The binder covers a largely helical face of its target, a DUF3850 domain-containing protein from Vibrionaceae. It is a 91-residue minibinder that lays its first two helices across this surface. Everything said here about structures and binding comes from computed predictions, with nothing measured.

Target: MNNFTLHEVKIQSVHFTEILAGRKTHEVRLNDRNYQVGDCLNLKEIDDNGDYTGQEMNSQITHVLEGGQYGLAEGWCVLSLANTTPMQGIRLIGYLRDRLQENCDCTEAAYPLIEKAGCTTDDAKRTVEAGRCWVDEANHFLKKIGEGVA

Starting binder: SRVLRGMILSQVFLLETQDQVADFLKANGWSDERTDRFLSKIKETMAKQVYIHMALVPKEETREIVENIRKDPNLNSESRRFLDELERAVS

In silico complex, binder last:
């Protein structure tokens, strides 16, 4: 009887979003974890400073290409990752919603700086008002989908 | 800055994924018109927020951010055009 391992790994935002979009389907890693087909990666997004963003996803390993071939160094591997298509749209919209919310929070926090620069905050306030309405629209959609997900 | 870079990357994410988001919304009951408005308005809003924050940092900071993001060979043409617009705005 074999149990599959869940491997927590850090991933830079640029690669996280490519996997989330379904364009990147692999990871290149030093195989210090003895990755096996059937194991899962828990991909935790980090920013440029190495800090966790709070975004994460799971992906199952479907193939391991061992190093020592094709120019890939010994001890390294390429992990092929399963496509989680049924939930991909939900994750894309959730990520977009979270980014829009954060942009609105940052723009609102910038009002004192805009005023110190001698500029009106009218445009910034309009973008925050609009952005939070679209966050609400995304939240309503995701709630309805969650109610209907079997 | 960290904020400006994050905002530019958010716009790039939208431009890279908008067709997939559109397809998913439509598959779940949204009309073409509702879907197009949602994506168009978010794109407009986040772009305006980028420009607001660009005005708060030195132009050289914006140029460095754009240069680094542009190194990604996987950017689509719409993302590259957005980056071109930002670079022109600070030239």
């Amino acid at each position: 009887m074999n149990n599959f391992t869940l491997h927590e790994v850090k991933i830079q935002s640029v690669h996280f979003t490519e996997i989330l979009a379904g364009r990147k389907t692999h990871e290149v890693r030093l195989n210090d974890r003895n990755y096996q087909v059937g194991d899962c990666l828990n991909l935790k997004e980090i920013d440029d400073n190495g800090d966790y963003t709070g975004q994460e996803m799971n992906s199952q390993i479907t193939h391991v290409l061992e190093g020592g071939q094709y120019g890939l160094a010994e001890g390294w591997c390429v992990l092929s990752l399963a496509n989680t298509t049924p939930m991909q749209g939900i994750r894309l919209i959730g990520y977009l919603r979270d980014r829009l919310q954060e942009n609105c929070d940052c723009t609102e926090a910038a009002y004192p700086l805009i005023e110190k620069a001698g500029c009106t905050t009218d445009d910034a306030k309009r973008t925050v008002e609009a952005g939070r309405c679209w966050v609400d629209e995304a939240n309503h959609f995701l709630k309805k989908i969650g109610e209907g997900v079997a | 800055s960290r904020v400006l870079r994050g905002m530019i990357l958010s716009q790039v994410f939208l431009l890279e994924t908008q067709d997939q988001v559109a397809d998913f919304l439509k598959a779940n009951g949204w009309s073409d018109e509702r879907t197009d408005r949602f994506l168009s308005k978010i794109k407009e809003t986040m772009a305006k927020q980028v420009y607001i924050h660009m005005a708060l940092v030195p132009k050289e900071e914006t140029r460095e951010i754009v240069e680094n993001i542009r190194k990604d060979p996987n950017l689509n043409s719409e993302s590259r055009r957005f980056l071109d617009e930002l670079e022109r705005a600070v030239s």

The binder's first helix runs along the target's L92, I93, L96 and R99, and its second crosses the target's W134, T127 and T107. Each design makes substitutions in the binder and is compared with the reference, the best design so far, which at first is the starting binder.

Does predicted binding go up, down or stay flat after Q20→R and Q49→D? It stays flat. R20 keeps the glutamine's hydrogen bond to the backbone of target A21, trading contact with L92 for G22. The shorter D49 gives up a hydrogen bond to target T127 and makes one to T107. These exchanges appear to balance, and the reference stands.

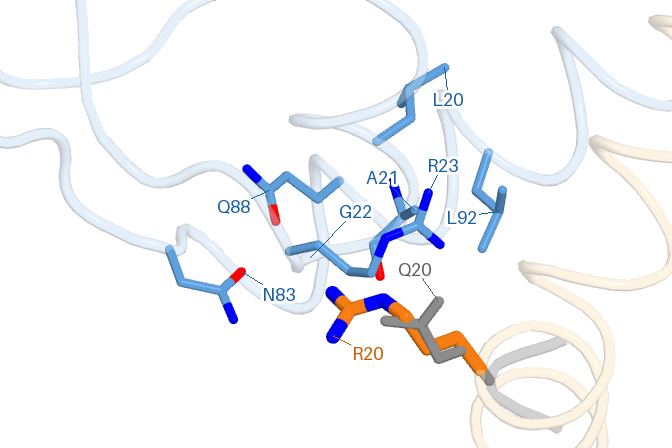
Q20→R near target A21, G22 and L92, with the old side chain gray, the new one orange and target residues blue. Here and below, any dashes link polar atoms that lie close in one sampled model; the text goes by what most predictions agree on, which may be fewer bonds.

Are T17→V and W30→F favourable or unfavourable for binding? Neither; the prediction looks neutral. V17 keeps threonine's contact with target L92 and adds A21. In the loop between the helices, F30 stays against target F141 but leaves E137 for K144 and I145. The smaller ring finds different neighbours with no evident advantage.

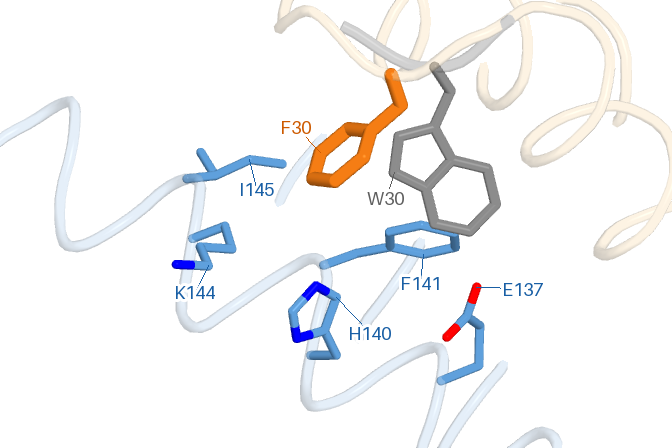
W30→F among target E137, F141, K144 and I145.

Will S10→Y and V21→Y let the binder engage the target more strongly? No, it is predicted to engage about as strongly. Y10 loses serine's hydrogen bond to target R99 and lies against Y95, L96 and R99. Y21 extends from target I93 to L96 and hydrogen-bonds to the L92 backbone. Meanwhile the binder's F13 loses Y95 and L96, so the tyrosines may merely take over surface that was already covered.

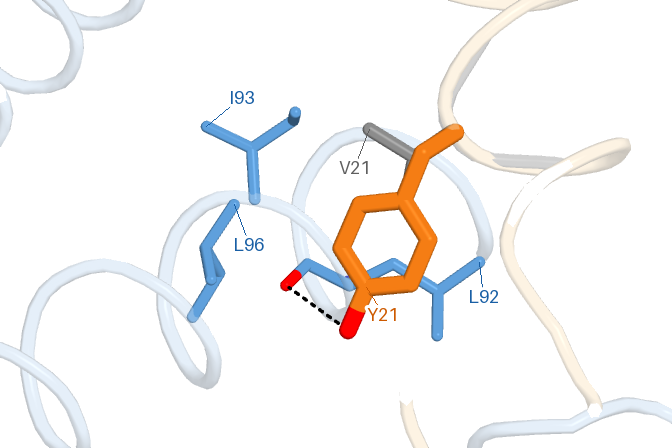
V21→Y beside target L92, I93 and L96.

Would ordering G6→S with I42→Q give a better binder? No, the expectation is an equivalent one. S6 hydrogen-bonds to target R99, as the glycine backbone did. I42 touches the target's hydrophobic L96, L100 and W134, whereas Q42 keeps W134 and bonds to the L96 backbone. That polar bond may offset the lost nonpolar contact.

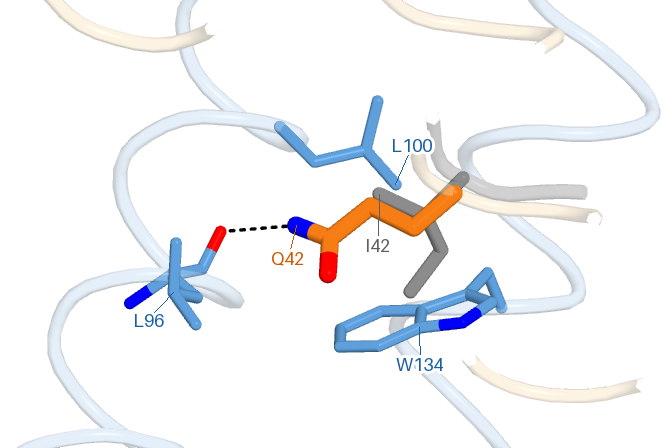
I42→Q near target L96, L100 and W134.

Do L25→E and F38→W make a better, worse or equivalent binder? Equivalent, as modelled. E25 still rests against target I93 and F141, plausibly through the nonpolar stem of its side chain. W38 retains the phenylalanine's contacts with target W134 and A138, loses E137 and adds a hydrogen bond to the W134 backbone.

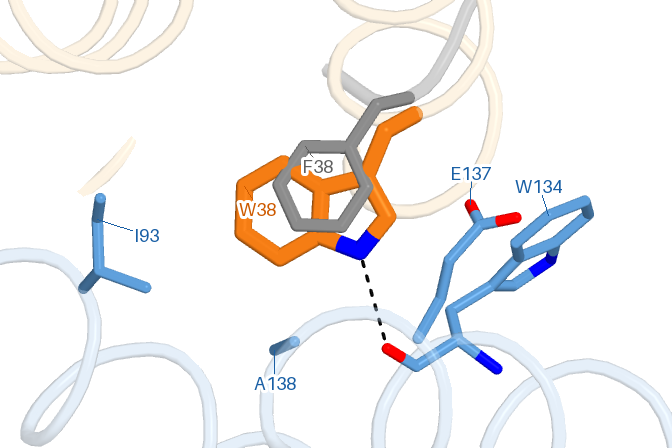
F38→W beside target W134, E137 and A138.

Where does predicted binding go after W30→F and Q49→L: up, down or flat? Flat. F30 again shifts toward target K144 and I145. L49 occupies glutamine's place among target N103, T107 and T127, without the hydrogen bond to T127. That bond seems dispensable when a similarly sized nonpolar side chain fills the space.

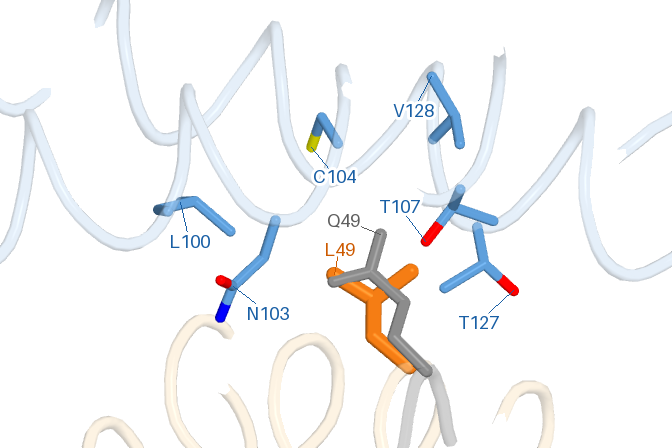
Q49→L among target N103, T107 and T127.

Is the pairing of E16→Y and L25→Y favourable or unfavourable? It is predicted to be neutral. E16 forms a salt bridge with target R23 but sits close to the like-charged E18. Y16 hydrogen-bonds to both, removing an attraction and a repulsion together, which may cancel. Y25 touches target I93 and F141, just as leucine does.

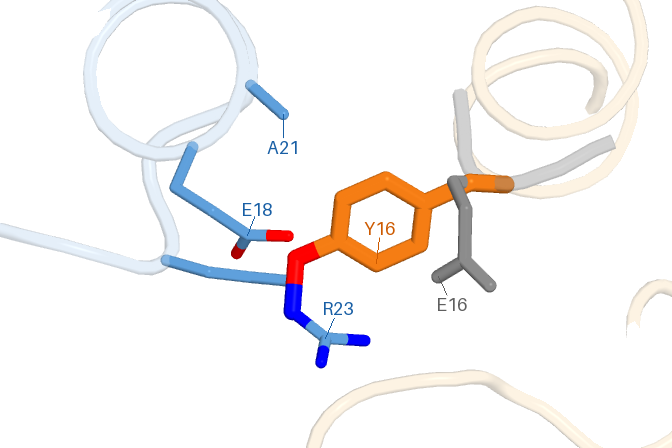
E16→Y near target E18, A21 and R23.

Will L14→F, F24→L and I52→E strengthen the binder's hold? No, the computed hold is about the same. F14 stays on target L96, and L24 preserves the ring's contacts with target G89, I90, I93 and F141, so both hydrophobic sites appear to tolerate a change of shape. E52 keeps target A124 and adds a hydrogen bond to T127. The starting binder is still the reference.

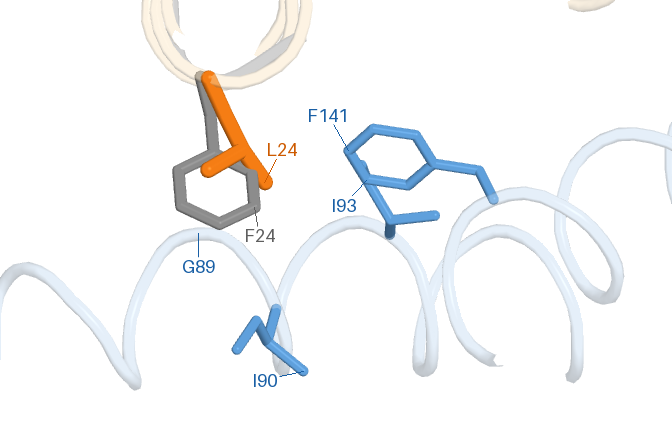
F24→L against target G89, I90, I93 and F141.

Would ordering S10→D with Q49→L improve on the reference? Yes, it is predicted to be a better binder. Serine's hydrogen bond to target R99 gives way to a salt bridge, and D10 also hydrogen-bonds to target N103. L49 again sits among target N103, T107 and T127.

A negative side chain suits this spot beside an arginine. Since Q49→L made no difference alongside W30→F, the aspartate is the likelier source of the gain, though it is not tested alone. Both substitutions carry forward in the new reference.

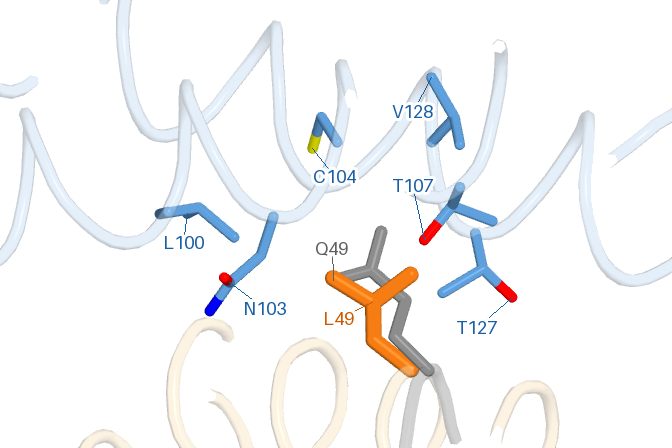
Q49→L with target L100, N103, T107 and T127 around it.

Is a design with F13→L, Q20→F and I42→L better, worse or equivalent? Worse, by prediction. L13 keeps target T17, L92 and Y95 but no longer reaches target L20 and L96 as the ring did. F20 gives up the hydrogen bond to the target's A21 backbone and moves onto T85, Q88 and G89. L42 keeps target W134 but loses L100. Thinner hydrophobic contact may be the cost, although this design alone cannot place the blame. The reference stays.

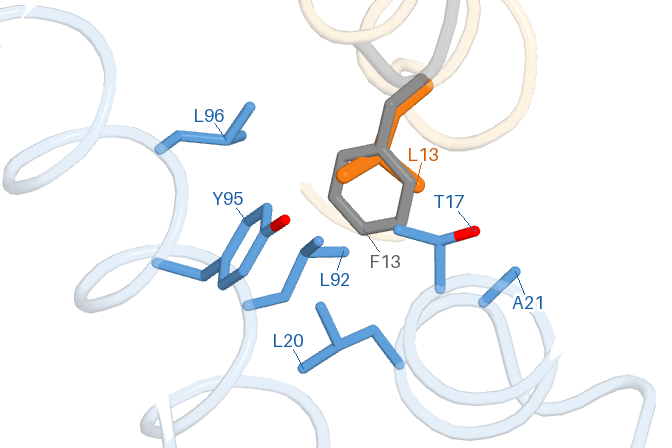
F13→L near target T17, L20, L92, Y95 and L96.

Is predicted binding up, down or flat with V21→L and M46→F? Flat. L21 adds target L96 to valine's contacts with L92 and I93. M46 only grazes target L100 and N103, while F46 settles against L96, R99 and L100. As with the earlier tyrosines, extra bulk around L96 brings no evident benefit.

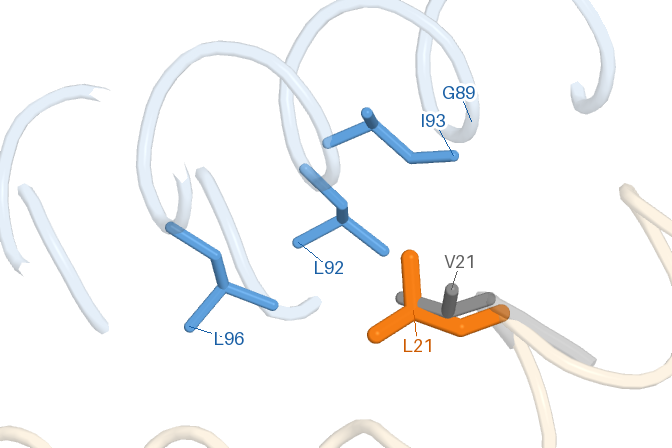
V21→L beside target L92, I93 and L96.

Are M7→L, T17→V and D19→E favourable or unfavourable? Unfavourable, in the prediction. L7 touches target N103 as methionine does, V17 keeps threonine's contacts with target A21 and L92, and binder position 19 has no lasting contact with either side chain. The contacts do not explain the decline, and none of these substitutions is kept.

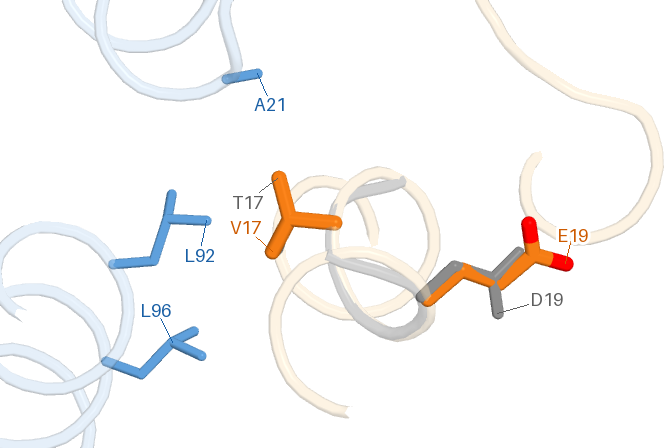
T17→V and D19→E, shown with target A21, L92 and L96.

Will Q20→F, I42→L and H53→N let the binder engage more strongly? Yes, it is predicted to engage more strongly. In place of glutamine's hydrogen bond to the target's A21 backbone, F20 spreads across target L20, T85, Q88, G89 and L92, a patch where a broad ring can bury surface. L42 adds target L96 to L100 and W134. N53 keeps histidine's hydrogen bond to target T107 with less bulk.

The same substitutions at 20 and 42 fared worse alongside F13→L, which suggests that losing the F13 ring was costly, though position 53 also differs. All three substitutions enter the new reference.

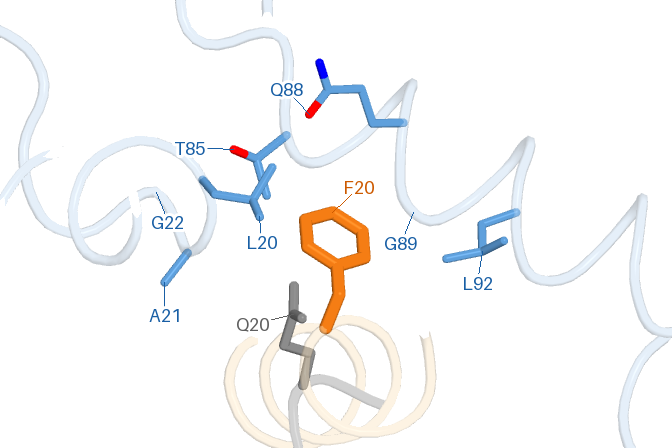
Q20→F among target L20, T85, Q88, G89 and L92.

Would ordering L14→Y with N28→S give a better binder than this one? No, an equivalent one is expected. Y14 keeps the contact with target L96, as phenylalanine did earlier, and the smaller S28 still touches target F141. Neither gains a new partner, and the reference is unchanged.

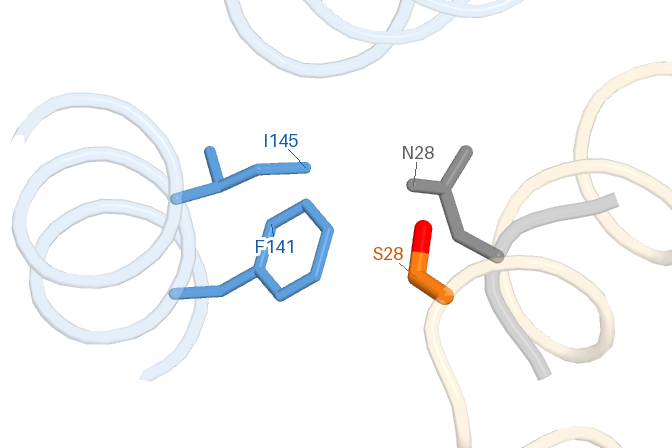
N28→S near target F141 and I145.

Do L42→I and N53→H leave a better, worse or equivalent binder? Equivalent, as computed. I42 loses target L96 but holds L100 and W134, and H53 retains the hydrogen bond to target T107. Both restore starting residues, so of the last three substitutions adopted only Q20→F remains here. Because the prediction holds up, F20 probably supplies most of that gain. The reference keeps L42 and N53.

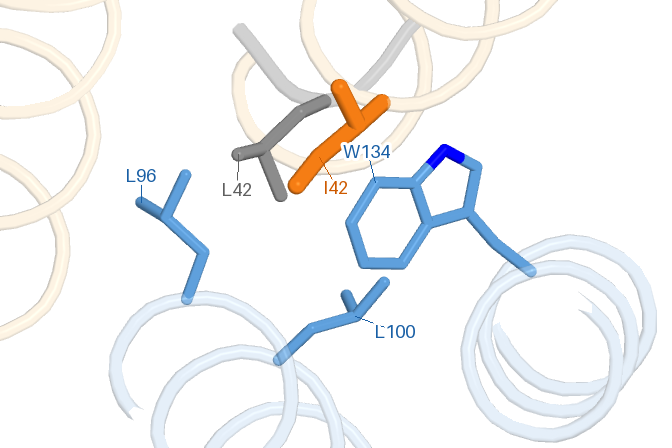
L42→I beside target L96, L100 and W134.

Does predicted binding move up, down or stay flat after L49→F, N53→V and N74→D? It moves down. F49 keeps leucine's contacts with target N103, T107 and T127 and reaches on to L100, C104 and V128. V53 cannot make asparagine's hydrogen bond and only brushes target T107. Binder position 74 has no stable contact before or after. A crowded ring, the missing bond or both could be responsible, and the reference stands.

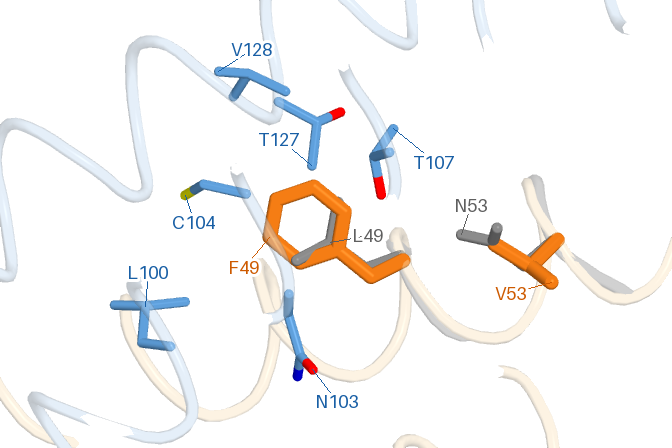
L49→F and N53→V near target N103, C104, T107 and T127, with the old binder laid onto the new pose.

Are T17→V and L49→F together favourable or unfavourable? Strongly unfavourable, the prediction says. V17 adds target A21 to its contact with L92. F49 again reaches target L100, C104 and V128, and the binder's D10 loses its hydrogen bond to target N103.

Both designs carrying F49 decline, suggesting that the ring is too large for this space between target helices despite its extra contacts. T17→V may contribute, having appeared in one neutral design and another that declined. Neither is kept.

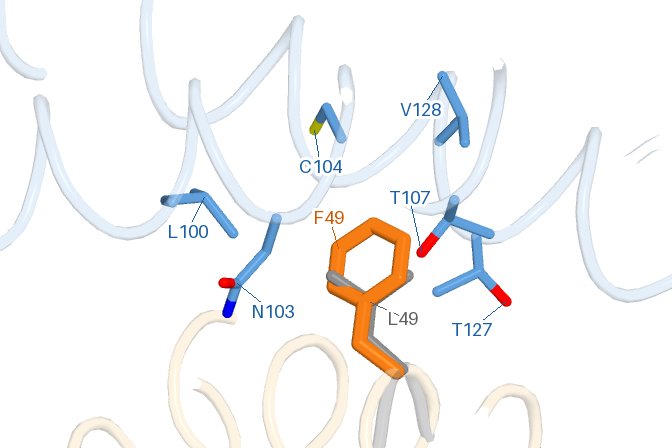
L49→F among target L100, N103, C104, T107, T127 and V128, with the old binder laid onto the new pose.

Will D10→N, F20→M and L49→A make the binder engage more strongly? No, less strongly, as modelled. N10 hydrogen-bonds to target R99 and N103 but lacks the charge for a salt bridge. M20 keeps target Q88 and L92 and gains A21, while losing L20, T85 and G89. A49 scarcely reaches the target residues that leucine rested against. Each change could plausibly cost something, and their shares cannot be separated.

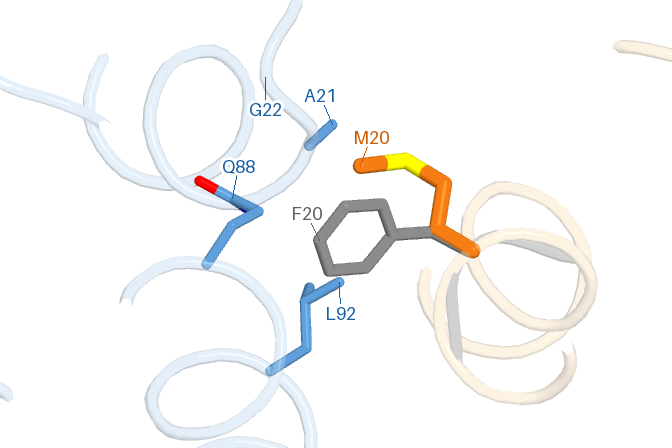
F20→M near target A21, Q88 and L92, with the old binder laid onto the new pose.

The best design overall is the standing reference, which carries S10→D, Q20→F, I42→L, Q49→L and H53→N. It is predicted to bind far better than the starting binder, and its modelled interface is a confident one.

Final binder: SRVLRGMILDQVFLLETQDFVADFLKANGWSDERTDRFLSKLKETMAKLVYINMALVPKEETREIVENIRKDPNLNSESRRFLDELERAVS

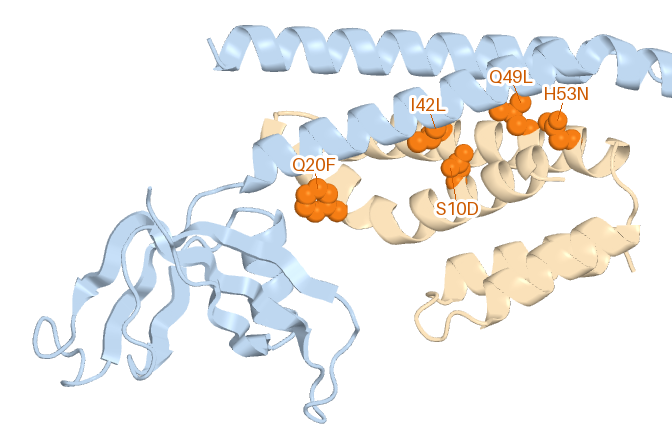
The whole final complex, with the target pale blue, the binder pale orange and side chains that differ from the start as orange spheres.

For this target, the predictions favor a broad hydrophobic contact with a few well-placed polar partners. On the binder's first helix, they favor aspartate at 10, facing target R99 and N103, and phenylalanine at 20, covering the patch around target Q88, G89 and L92. Phenylalanine at 13, against target L92, Y95 and L96, appears worth keeping. Binder positions 14, 21, 24 and 25 cover target L96, I93 and F141 and accept varied side chains with a substantial nonpolar part.

On the second helix, the favored design has an aromatic residue at 38 and leucine or isoleucine at 42, both against target W134. Position 49 suits a medium-sized side chain such as leucine between target T107 and T127, and position 53 suits asparagine or histidine, which can hydrogen-bond to T107.

The predictions argue most clearly against phenylalanine at 49. More tentatively, since these changes came in groups, they discourage shrinking 13, 20 or 49, removing the charge at 10, and losing the hydrogen bond at 53. Added bulk around target L96 brings no predicted gain, so a side chain that touches more of this target is not necessarily one that fits it better.